Target, a NifU-like protein from Bacillota (possibly one domain of it): MNEHDKHHAEKEVLDSLHGKYSETVIDHAKNPRNLGSLPKSDGFAQSMSAECGDTLSMWVSVQNDTITRATFWTDGCVPTLASGSITTVLAKGRSVQEAKSISKDEIMEALGGLPEVHEHCAEWAAETLNMAIEDYLELARIKRKNLT
Starting binder, an 83-residue minibinder: SKYIRYIIELFAAIEELPEELREEVKKRLEKLFDLPLKKAREEIKEIEKLVEEQGDYSPDVVEKIREVAEDMLEELEEARRYR

In silico complex, binder last:
């Protein structure tokens, strides 16, 4: 496979993607932000799609009531990968309560929209982040009890 | 995820196929964007069989498709560590 064929193929694929998705979705699918696990995270959640059997995992680190790191992993489709990526970007730097308020609509707006059939990917990302933050809150409550 | 890279590699590999077969395969490849990685790999393996069955001029293409499917399996096994 030569460099010319690879360049032509890349242009064809990107043209096809631009016919379906916004530039922001494509960017976050090609260059996912905060991809990977977070080994010493303060909160973690994993959800599985009943429709497809794919998964979405999210990790958060919290200090002084602020999300300092957020990471994700998924074996889902392009819209799920983009949704997970942008959600971690939106969460970083927010307080715990502000991050819990990140909605499907906010994620959709940040992505520049998604086709209607994929809007559930944004909702799924918001829900999974919320679950990771709830995990943090429960663990923090338990930790305070054990110290007292 | 290397998902888009896999699809680019497949598009490049099939450029050597006869036009009718190449266009049929491209249509199938474009649908992968909407599939999770596991289902995309399953479809890529069906594409491999389709190309292999079509003739002798495709052995290098079949091998490249097979390589991509194996790389996707490795990524799926890595994803299991995050579950």
């Amino acid at each position: 496979m030569n460099e010319h064929d690879k360049h032509h193929a890349e242009k064809e694929v990107l043209d096809s993607l631009h016919g379906k998705y916004s530039e922001t979705v494509i960017d976050h699918a090609k260059n996912p932000r905060n991809l990977g696990s977070l080994p010493k995270s303060d909160g973690f959640a994993q959800s599985m799609s009943a429709e497809c059997g794919d998964t979405l995992s999210m990790w958060v680190s919290v200090q002084n009531d602020t999300i300092t790191r957020a990471t994700f992993w998924t074996d889902g489709c392009v819209p799920t990968l983009a949704s997970g990526s942008i959600t971690t970007v939106l969460a970083k730097g927010r307080s715990v309560q502000e991050a819990k308020s990140i909605s499907k609509d906010e994620i959709m707006e940040a992505l520049g929209g998604l086709p209607e059939v994929h809007e559930h990917c944004a909702e799924w990302a918001a829900e999974t982040l919320n679950m990771a933050i709830e995990d943090y809150l429960e663990l923090a409550r338990i930790k305070r009890k054990n110290l007292t | 995820s290397k998902y888009i890279r896999y699809i680019i590699e497949l598009f490049a590999a099939i450029e050597e196929l006869p036009e009718e077969l190449r266009e049929e395969v491209k249509k199938r490849l474009e649908k992968l964007f909407d599939l999770p990685l596991k289902k995309a790999r399953e479809e890529i393996k069906e594409i491999e069989k389709l190309v292999e069955e079509q003739g002798d001029y495709s052995p290098d293409v079949v091998e490249k498709i097979r390589e991509v499917a194996e790389d996707m399996l490795e990524e799926l096994e890595e994803a299991r560590r995050y579950r």

The site on the target joined a helical face to the edge of a strand region. Val13 and Leu17 formed its greasy center, with Ala9, Ala29 and Val78 nearby. Charged residues surrounded them: Glu10, Glu12, Lys20 and Lys30. Farther along lay the loop residues Asp75, Gly76 and Cys77, then the aromatic residues Phe44, Trp59 and Trp73. NifU-like proteins are associated with iron-sulfur cluster assembly.

In the starting model, the binder's first helix set Ile4, Ile7, Ile8 and Phe11 against the helical face. Its second helix supplied Lys26, Phe33 and Asp34, and its C-terminal end reached the tryptophans.

Structures and outcomes alike were computed, not measured: every effect reported here rests on how a structure prediction model scored the interface. Each variant was built from the running best and compared with it.

## Variant 1: positions 26, 33, 64 and 83

The substitutions were Lys26 to His, Phe33 to Leu, Lys64 to Met and Arg83 to Gln. Lys26 had formed a salt bridge with the target's Glu12. Phe33 had sat against Val13, Leu17 and Val78, with a backbone-to-backbone hydrogen bond to Val78. Lys64 had rested on Met1 and Arg83 on Gln46.

Taken as a set, the variant was predicted to bind the target far less tightly than the running best, which stayed as it was. The model found no reliable placement for the binder, so there were no new contacts to read. One likely factor was the loss of an aromatic ring at position 33, though four changes were made together.

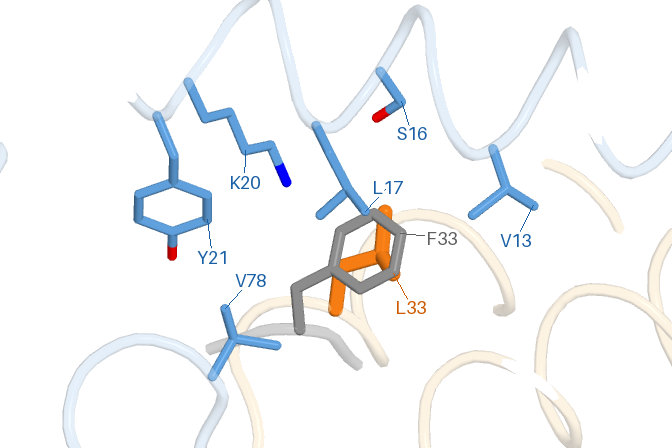
Phe33 to Leu, with the old side chain in gray, the new one in orange and target residues including Val13, Leu17 and Val78 in blue. These views use one predicted model apiece and draw its polar contacts as dashes; a bond that most other predictions lack is treated as absent in the text.

## Variant 2: positions 30, 34 and 78

Here Glu30 became Val, Asp34 became Phe and Glu78 became Asp. Glu30 had lain against the target's Ser16. Asp34 had paired with Lys20 in a salt bridge and hydrogen-bonded to Tyr21 and His118. Glu78 had only grazed Trp73.

The three substitutions together appeared to impair predicted binding severely, and the running best was kept. Again the binder had no dependable pose. Phe34 carries no charge to answer Lys20, which probably contributed.

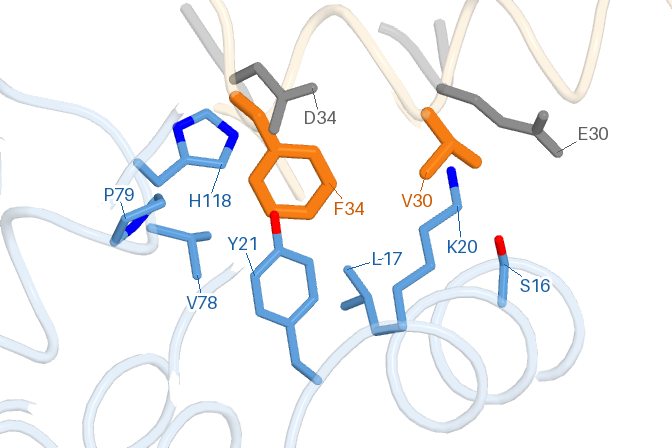
Asp34 to Phe and Glu30 to Val, shown near the target's Ser16, Lys20, Tyr21 and His118.

## Variant 3: positions 1, 4, 36 and 83

The substitutions were Ser1 to Met, Ile4 to Tyr, Pro36 to His and Arg83 to Leu. Ser1 had touched the target's Leu81, and Ile4 had nestled against Leu17, Ala29 and Lys30. Pro36 had met Cys52, Asp54 and Gly76, and Arg83 had lain on Gln46.

Summary line: Ser1 to Met, Ile4 to Tyr, Pro36 to His, Arg83 to Leu and predicted binding to the target. Direction: downward, by a large margin. The running best did not change. No trustworthy interface was modelled. Tyr is bulkier than Ile and may have been hard to fit at position 4, but the set does not isolate it.

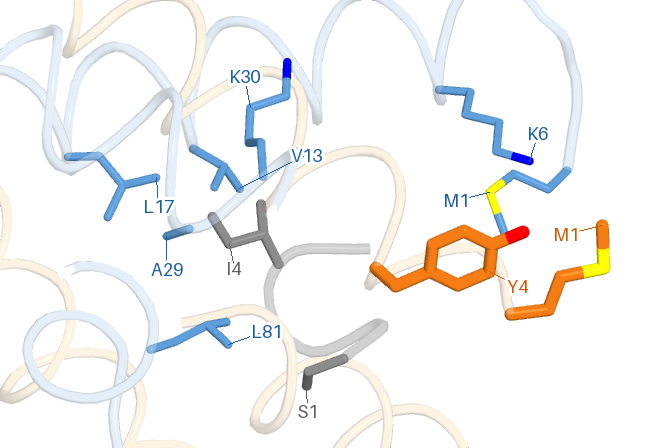
Ile4 to Tyr and Ser1 to Met, with the variant laid onto the earlier design's pose near the target's Leu17, Ala29, Lys30 and Leu81.

## Variant 4: positions 8, 35, 39 and 79

Ile8 was changed to Met, Leu35 to Ile, Lys39 to Met and Ala79 to Val. Ile8 had sat against the target's Ala9, Glu10 and Val13, and Ala79 against Trp73. Leu35 had brushed Gly76 and Cys77, and Lys39 had brushed Cys52.

The combination was strongly unfavorable for predicted binding, and the running best was retained. With the binder's position unresolved, the contacts could not show which change mattered. Val79 is bulkier than Ala beside Trp73, a possible source of strain.

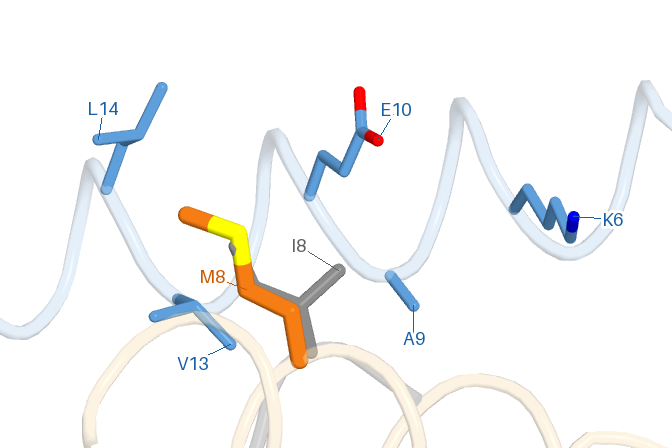
Ile8 to Met, shown near the target's Ala9, Glu10 and Val13.

## Variant 5: positions 36 and 79

Two substitutions were made: Pro36 to Ser and Ala79 to Gly. Pro36 had touched the target's Cys52, Asp54 and Gly76, while Ala79 had rested on Trp73.

With both applied, predicted binding to the target was presumably enhanced, and this variant became the running best. Ser36 formed a hydrogen bond to Asp54 and kept its contact with Gly76. Gly79 made only slight contact with Trp73, while the binder's Tyr82 gained contact with the target's Gly36. The polar Ser36 may have helped by engaging acidic Asp54, although the two changes were not separated.

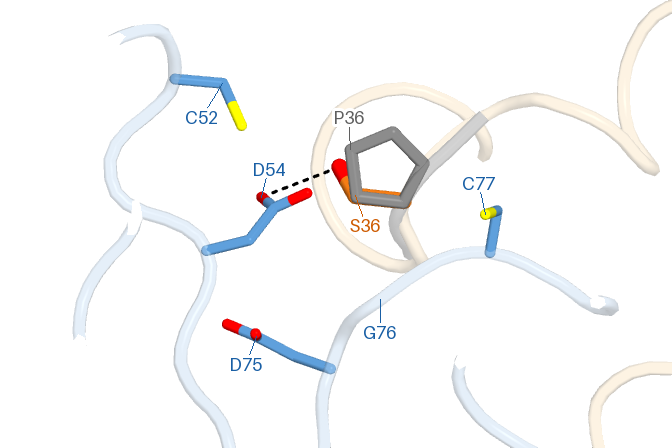
Pro36 to Ser, shown near the target's Cys52, Asp54 and Gly76.

## Variant 6: positions 37, 75 and 76

Leu37 became Ile, Glu75 became Arg and Leu76 became Met. Leu37 had both packed against the target's Asp75 and bonded to it backbone to backbone. Leu76 had also lain on Asp75, and Glu75 had skimmed Trp73.

As a set, these changes were predicted to give far weaker binding than the running best, which remained in place. Ile37 and Met76 now made only marginal contact with Asp75, and Arg75 had no steady partner. Arg80 gained a salt bridge with Asp75 and Phe33 gained contact with Ser16, but Tyr82 lost Gly36. The weakened hold on Asp75 was a plausible reason for the drop.

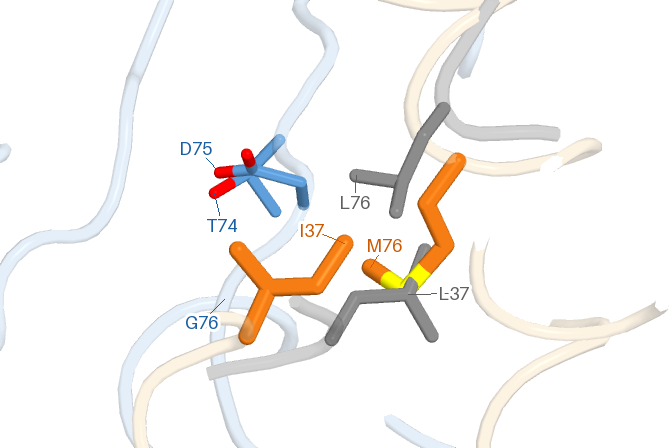
Leu37 to Ile and Leu76 to Met, shown near the target's Thr74, Asp75 and Gly76.

## Variant 7: positions 4, 33 and 36

The substitutions were Ile4 to Tyr, Phe33 to Val and Ser36 to Gln. Ile4 had covered the target's Leu17, Ala29 and Lys30. Phe33 had filled the space by Val13, Leu17 and Val78 and held Val78 through the backbone. Ser36 had hydrogen-bonded to Asp54 and touched Gly76.

Together they appeared to impair predicted binding to a large degree, and none was carried forward. The model could not settle the complex. Val33 is smaller than Phe and lacks its ring, so poorer filling of the greasy center was one likely contributor.

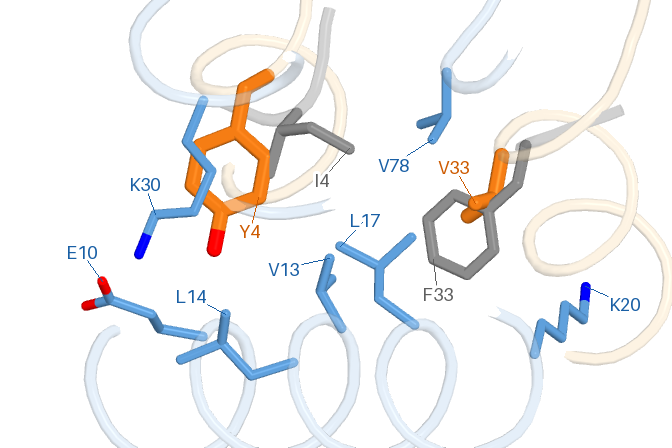
Phe33 to Val and Ile4 to Tyr, shown near the target's Val13, Leu17, Lys30 and Val78.

## Variant 8: positions 11, 15, 36 and 79

Phe11 was changed to Tyr, Glu15 to Arg, Ser36 to Pro and Gly79 to Ala. Phe11 had lain against the target's Ala9, Glu12 and Val13. Glu15 had stood near Glu12, a like charge. Ser36 had bonded to Asp54 and touched Gly76, and Gly79 had scarcely met Trp73.

Summary line: Phe11 to Tyr, Glu15 to Arg, Ser36 to Pro, Gly79 to Ala and predicted binding to the target. Direction: downward. The running best stood. Tyr11 kept the contacts of Phe11, and Arg15 gained a salt bridge with Asp5 and contact with His8. Pro36 touched Asp54 and Gly76 without the hydrogen bond, Ala79 returned to Trp73, and Arg83 bridged to Asp75. Ile4 lost Leu17, Ile7 lost Val13 and Leu76 lost Asp75. These lost greasy contacts may have outweighed the new charge pairs.

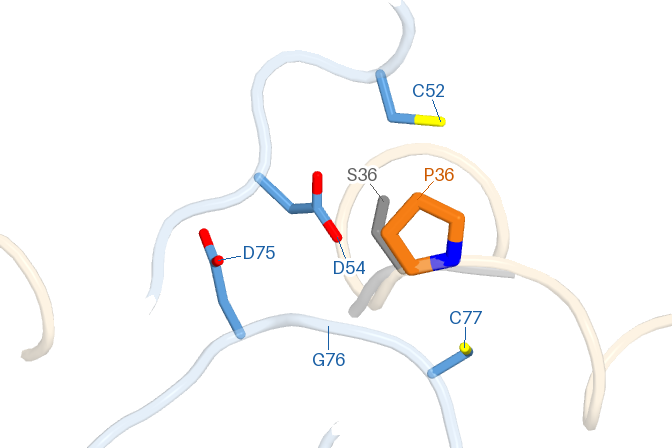
Ser36 to Pro, shown near the target's Cys52, Asp54 and Gly76.

## Variant 9: positions 4, 64 and 83

Ile4 became Ser, Lys64 became His and Arg83 became Tyr. Ile4 had met the target's Leu17, Ala29 and Lys30; Lys64 had met Met1; Arg83 had met Phe44.

The set was strongly unfavorable for predicted binding, leaving the running best unchanged. No firm pose emerged. Ser4 is small and polar, a poor replacement for Ile against a greasy surface, which may explain part of the loss.

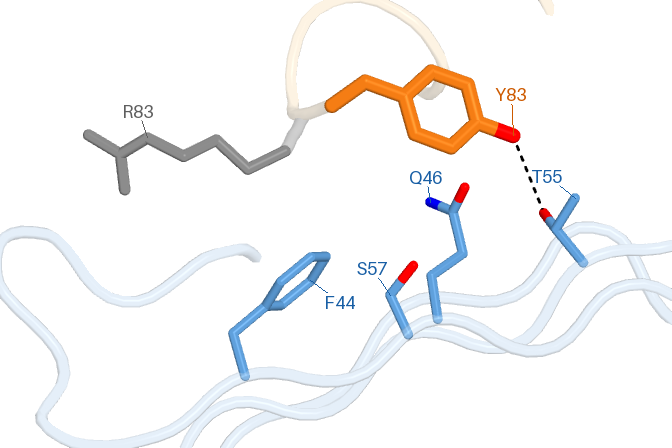
Arg83 to Tyr, shown near the target's Phe44, Gln46, Thr55 and Ser57.

## Variant 10: positions 9, 13, 35 and 75

The substitutions were Glu9 to Val, Ala13 to Gly, Leu35 to Val and Glu75 to Ala. All four old residues had been marginal: Glu9 and Ala13 near the target's Met1, Leu35 near Gly76 and Cys77, and Glu75 near Trp73.

With these changes applied, predicted binding was presumably much reduced, and the running best was kept. The binder's placement was uncertain. Such slight earlier contacts do not explain so large an effect.

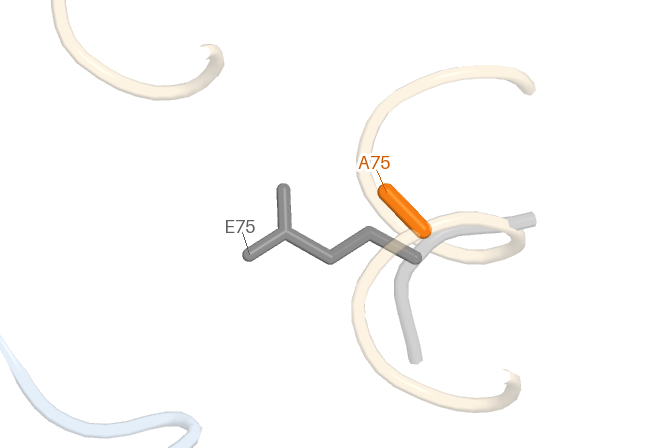
Glu75 to Ala, with no target residue close enough to be drawn.

## Variant 11: positions 4, 15, 34 and 37

Ile4 was changed to Lys, Glu15 to Leu, Asp34 to Ser and Leu37 to Arg. Ile4 had covered the target's Leu17, Ala29 and Lys30, and Glu15 had faced Glu12. Asp34 had bridged to Lys20 and bonded to Tyr21 and His118. Leu37 had held Asp75 through packing and a backbone bond.

As a group, they were predicted to bind far less tightly than the running best, which was not replaced. The interface was not resolved with confidence. Neutral Ser34 could no longer offer Lys20 a negative charge, one probable cause among several.

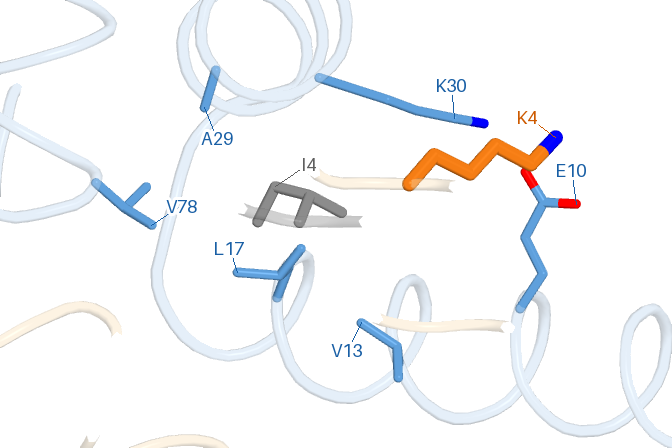
Ile4 to Lys, with the variant laid onto the earlier design's pose near the target's Leu17, Ala29 and Lys30.

## Variant 12: positions 15, 33, 41 and 82

The substitutions were Glu15 to Lys, Phe33 to Tyr, Arg41 to Ile and Tyr82 to Leu. Glu15 had stood near the target's Glu12. Phe33 had sat on Val13, Leu17 and Val78, with its backbone bond to Val78. Arg41 had no steady contact, and Tyr82 had touched Gly36, Ser37, Trp59 and Trp73.

The set appeared to improve predicted binding, and it became the running best. Lys15 hydrogen-bonded to His8. Tyr33 kept Val13, Leu17 and the backbone bond while adding a hydrogen bond to Ser16. Leu82 held Ser37 and both tryptophans, and Ile41 touched nothing. Arg80 gained a salt bridge with Asp75, a hydrogen bond to the backbone of Gly53 and contact with Trp73. Ser1 lost Leu81 and Ile4 lost Leu17. Tyr33, which keeps the ring and adds a polar group, was a plausible contributor.

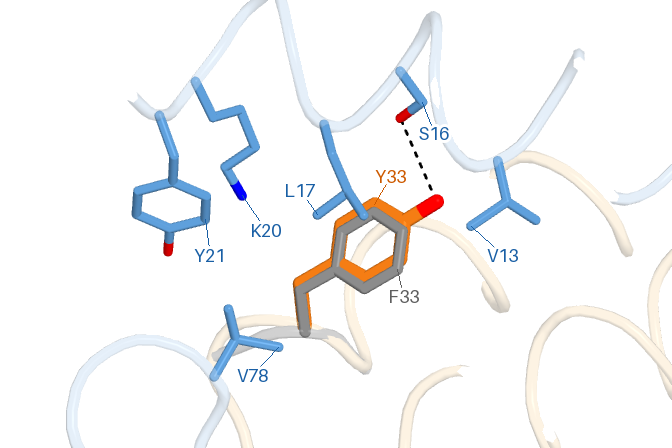
Phe33 to Tyr, shown near the target's Val13, Ser16, Leu17 and Val78.

## Variant 13: positions 4, 35 and 39

Ile4 became Val, Leu35 became Met and Lys39 became Glu. Ile4 had rested on the target's Ala29 and Lys30. Leu35 had lightly touched Gly76 and Cys77, and Lys39 had lightly touched Cys52.

Summary line: Ile4 to Val, Leu35 to Met, Lys39 to Glu and predicted binding to the target. Direction: upward. All three were carried into the new running best. Val4 kept Ala29 and Lys30, Met35 kept its light touch, and Glu39 had no steady contact. Tyr33 regained Val78 as Tyr3 lost it. So little changed that the contacts do not clearly account for the gain.

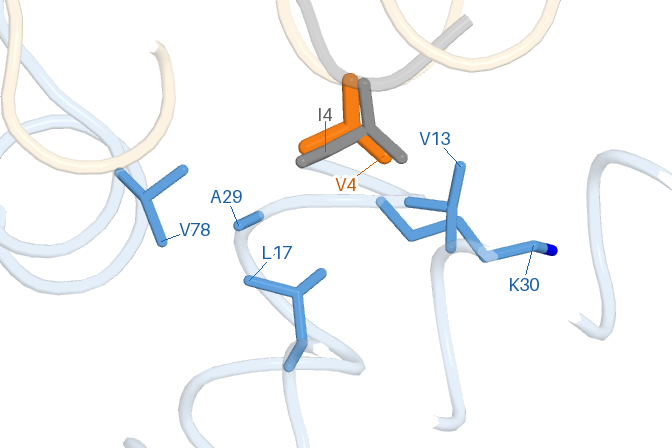
Ile4 to Val, shown near the target's Leu17, Ala29 and Lys30.

## Variant 14: positions 1, 11, 82 and 83

The substitutions were Ser1 to Ala, Phe11 to Tyr, Leu82 to Ala and Arg83 to Phe. Ser1 had bonded backbone to backbone with the target's Thr74. Phe11 had lain on Ala9, Glu12 and Val13, and Leu82 on Ser37, Trp59 and Trp73. Arg83 had touched Phe44, and its backbone had bonded to Trp59.

The combination was strongly unfavorable for predicted binding, and the running best was retained. Tyr11 preserved its contacts and Phe83 met Phe44 and Gln46, but Ala1 was left with faint touches and Ala82 with none. Tyr33 lost its bond to Ser16, Glu30 exchanged its Ser16 contact for a backbone bond to Lys20, and Arg80 left Trp73. Ala82 was probably too small to cover the tryptophans.

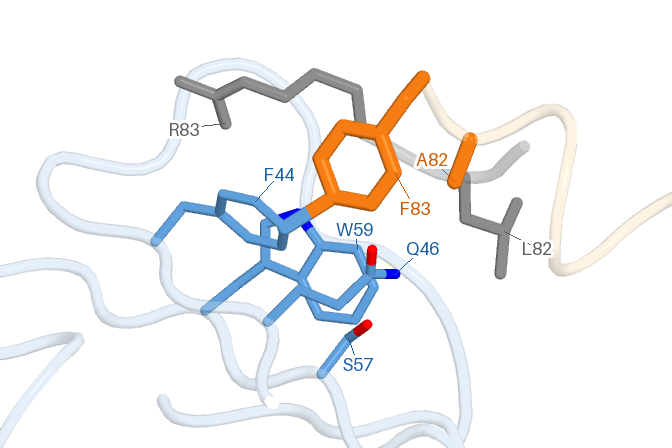
Arg83 to Phe and Leu82 to Ala, with the old binder laid onto the new pose near the target's Phe44, Gln46 and Trp59.

## Variant 15: positions 15 and 83

Lys15 was changed to Glu and Arg83 to Gln. Lys15 had made light contact with the target's Asp5 and His8. Arg83 had touched Phe44 and bonded to Trp59 through its backbone.

With both applied, predicted binding was presumably reduced, and the running best stayed. Glu15 bonded to His8 but again stood near Glu12. Gln83 moved to Gln46 and Ser57, while Arg80 lost both Trp73 and its salt bridge with Asp75. The returning like charge and the lost salt bridge both fit the decline.

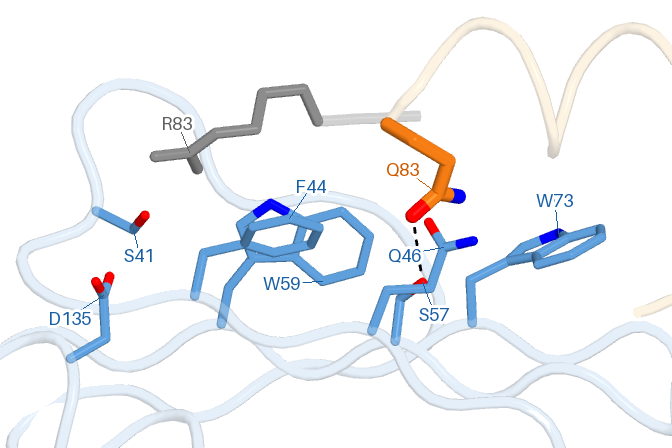
Arg83 to Gln, shown near the target's Phe44, Gln46, Ser57 and Trp59.

## Variant 16: positions 57 and 73

Tyr57 and Leu73 were both changed to Gln. Neither had held a steady contact with the target.

As a pair, they were predicted to bind about as tightly as the running best, which was left unchanged. Neither Gln found a steady contact, consistent with positions lying outside the interface.

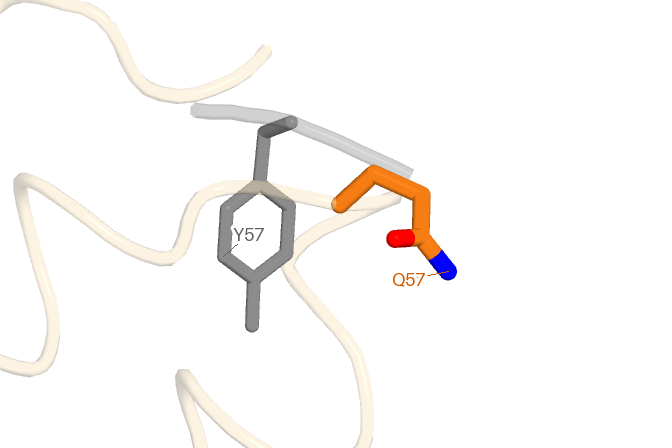
Tyr57 to Gln, with no target residue close enough to be drawn.

## The resulting design and what the site favors

The overall best was the variant 13 design, predicted to be far better than the start: SKYVRYIIELFAAIKELPEELREEVKKRLEKLYDMSLKEAIEEIKEIEKLVEEQGDYSPDVVEKIREVAEDMLEELEEGRRLR

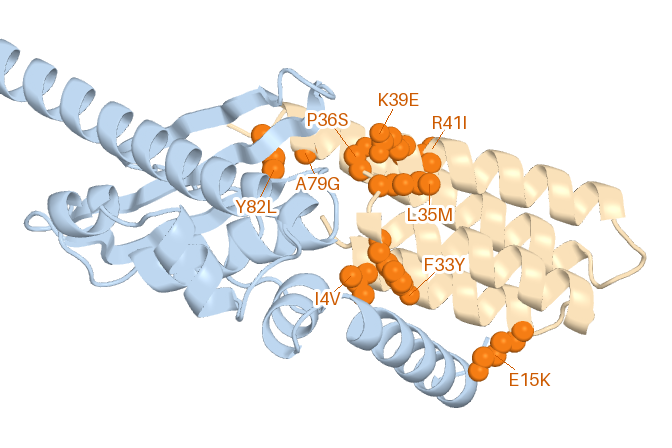
The whole final complex, with the target in pale blue, the binder in pale orange and the side chains that differ from the start as orange spheres.

The predictions favor an aromatic residue at binder position 33, against the target's Val13, Leu17 and Val78. Phe served and Tyr came with a gain, whereas Leu and Val appeared only in failing sets. Position 4 favors a compact aliphatic residue, Ile or Val; Tyr, Ser and Lys all accompanied large losses.

Charge should complement the target. Asp34 faces Lys20, and neither Phe nor Ser there came through. Lys26 faces Glu12, and its one replacement, His, was in a failing set. At position 15, Lys looks preferable to Glu near Glu12, though Arg and Leu also sat in weaker sets, so positive charge alone is no guarantee.

Around Asp75, the predictions favor keeping Leu37 and Leu76, with Arg80 as a salt-bridge partner; Arg80 itself was never varied. Ser36 beside Asp54 looks better than Pro, His or Gln, and position 79 seems to want something small, with Val best avoided. Position 82 needs enough bulk to cover Trp59 and Trp73: Leu and Tyr did, Ala did not. Arg83 is the safer choice, since Gln, Leu, Tyr and Phe all came in weaker sets.

Most substitutions were tested together, so these are leanings rather than isolated effects. Positions 57 and 73 appear free to vary, at least to Gln.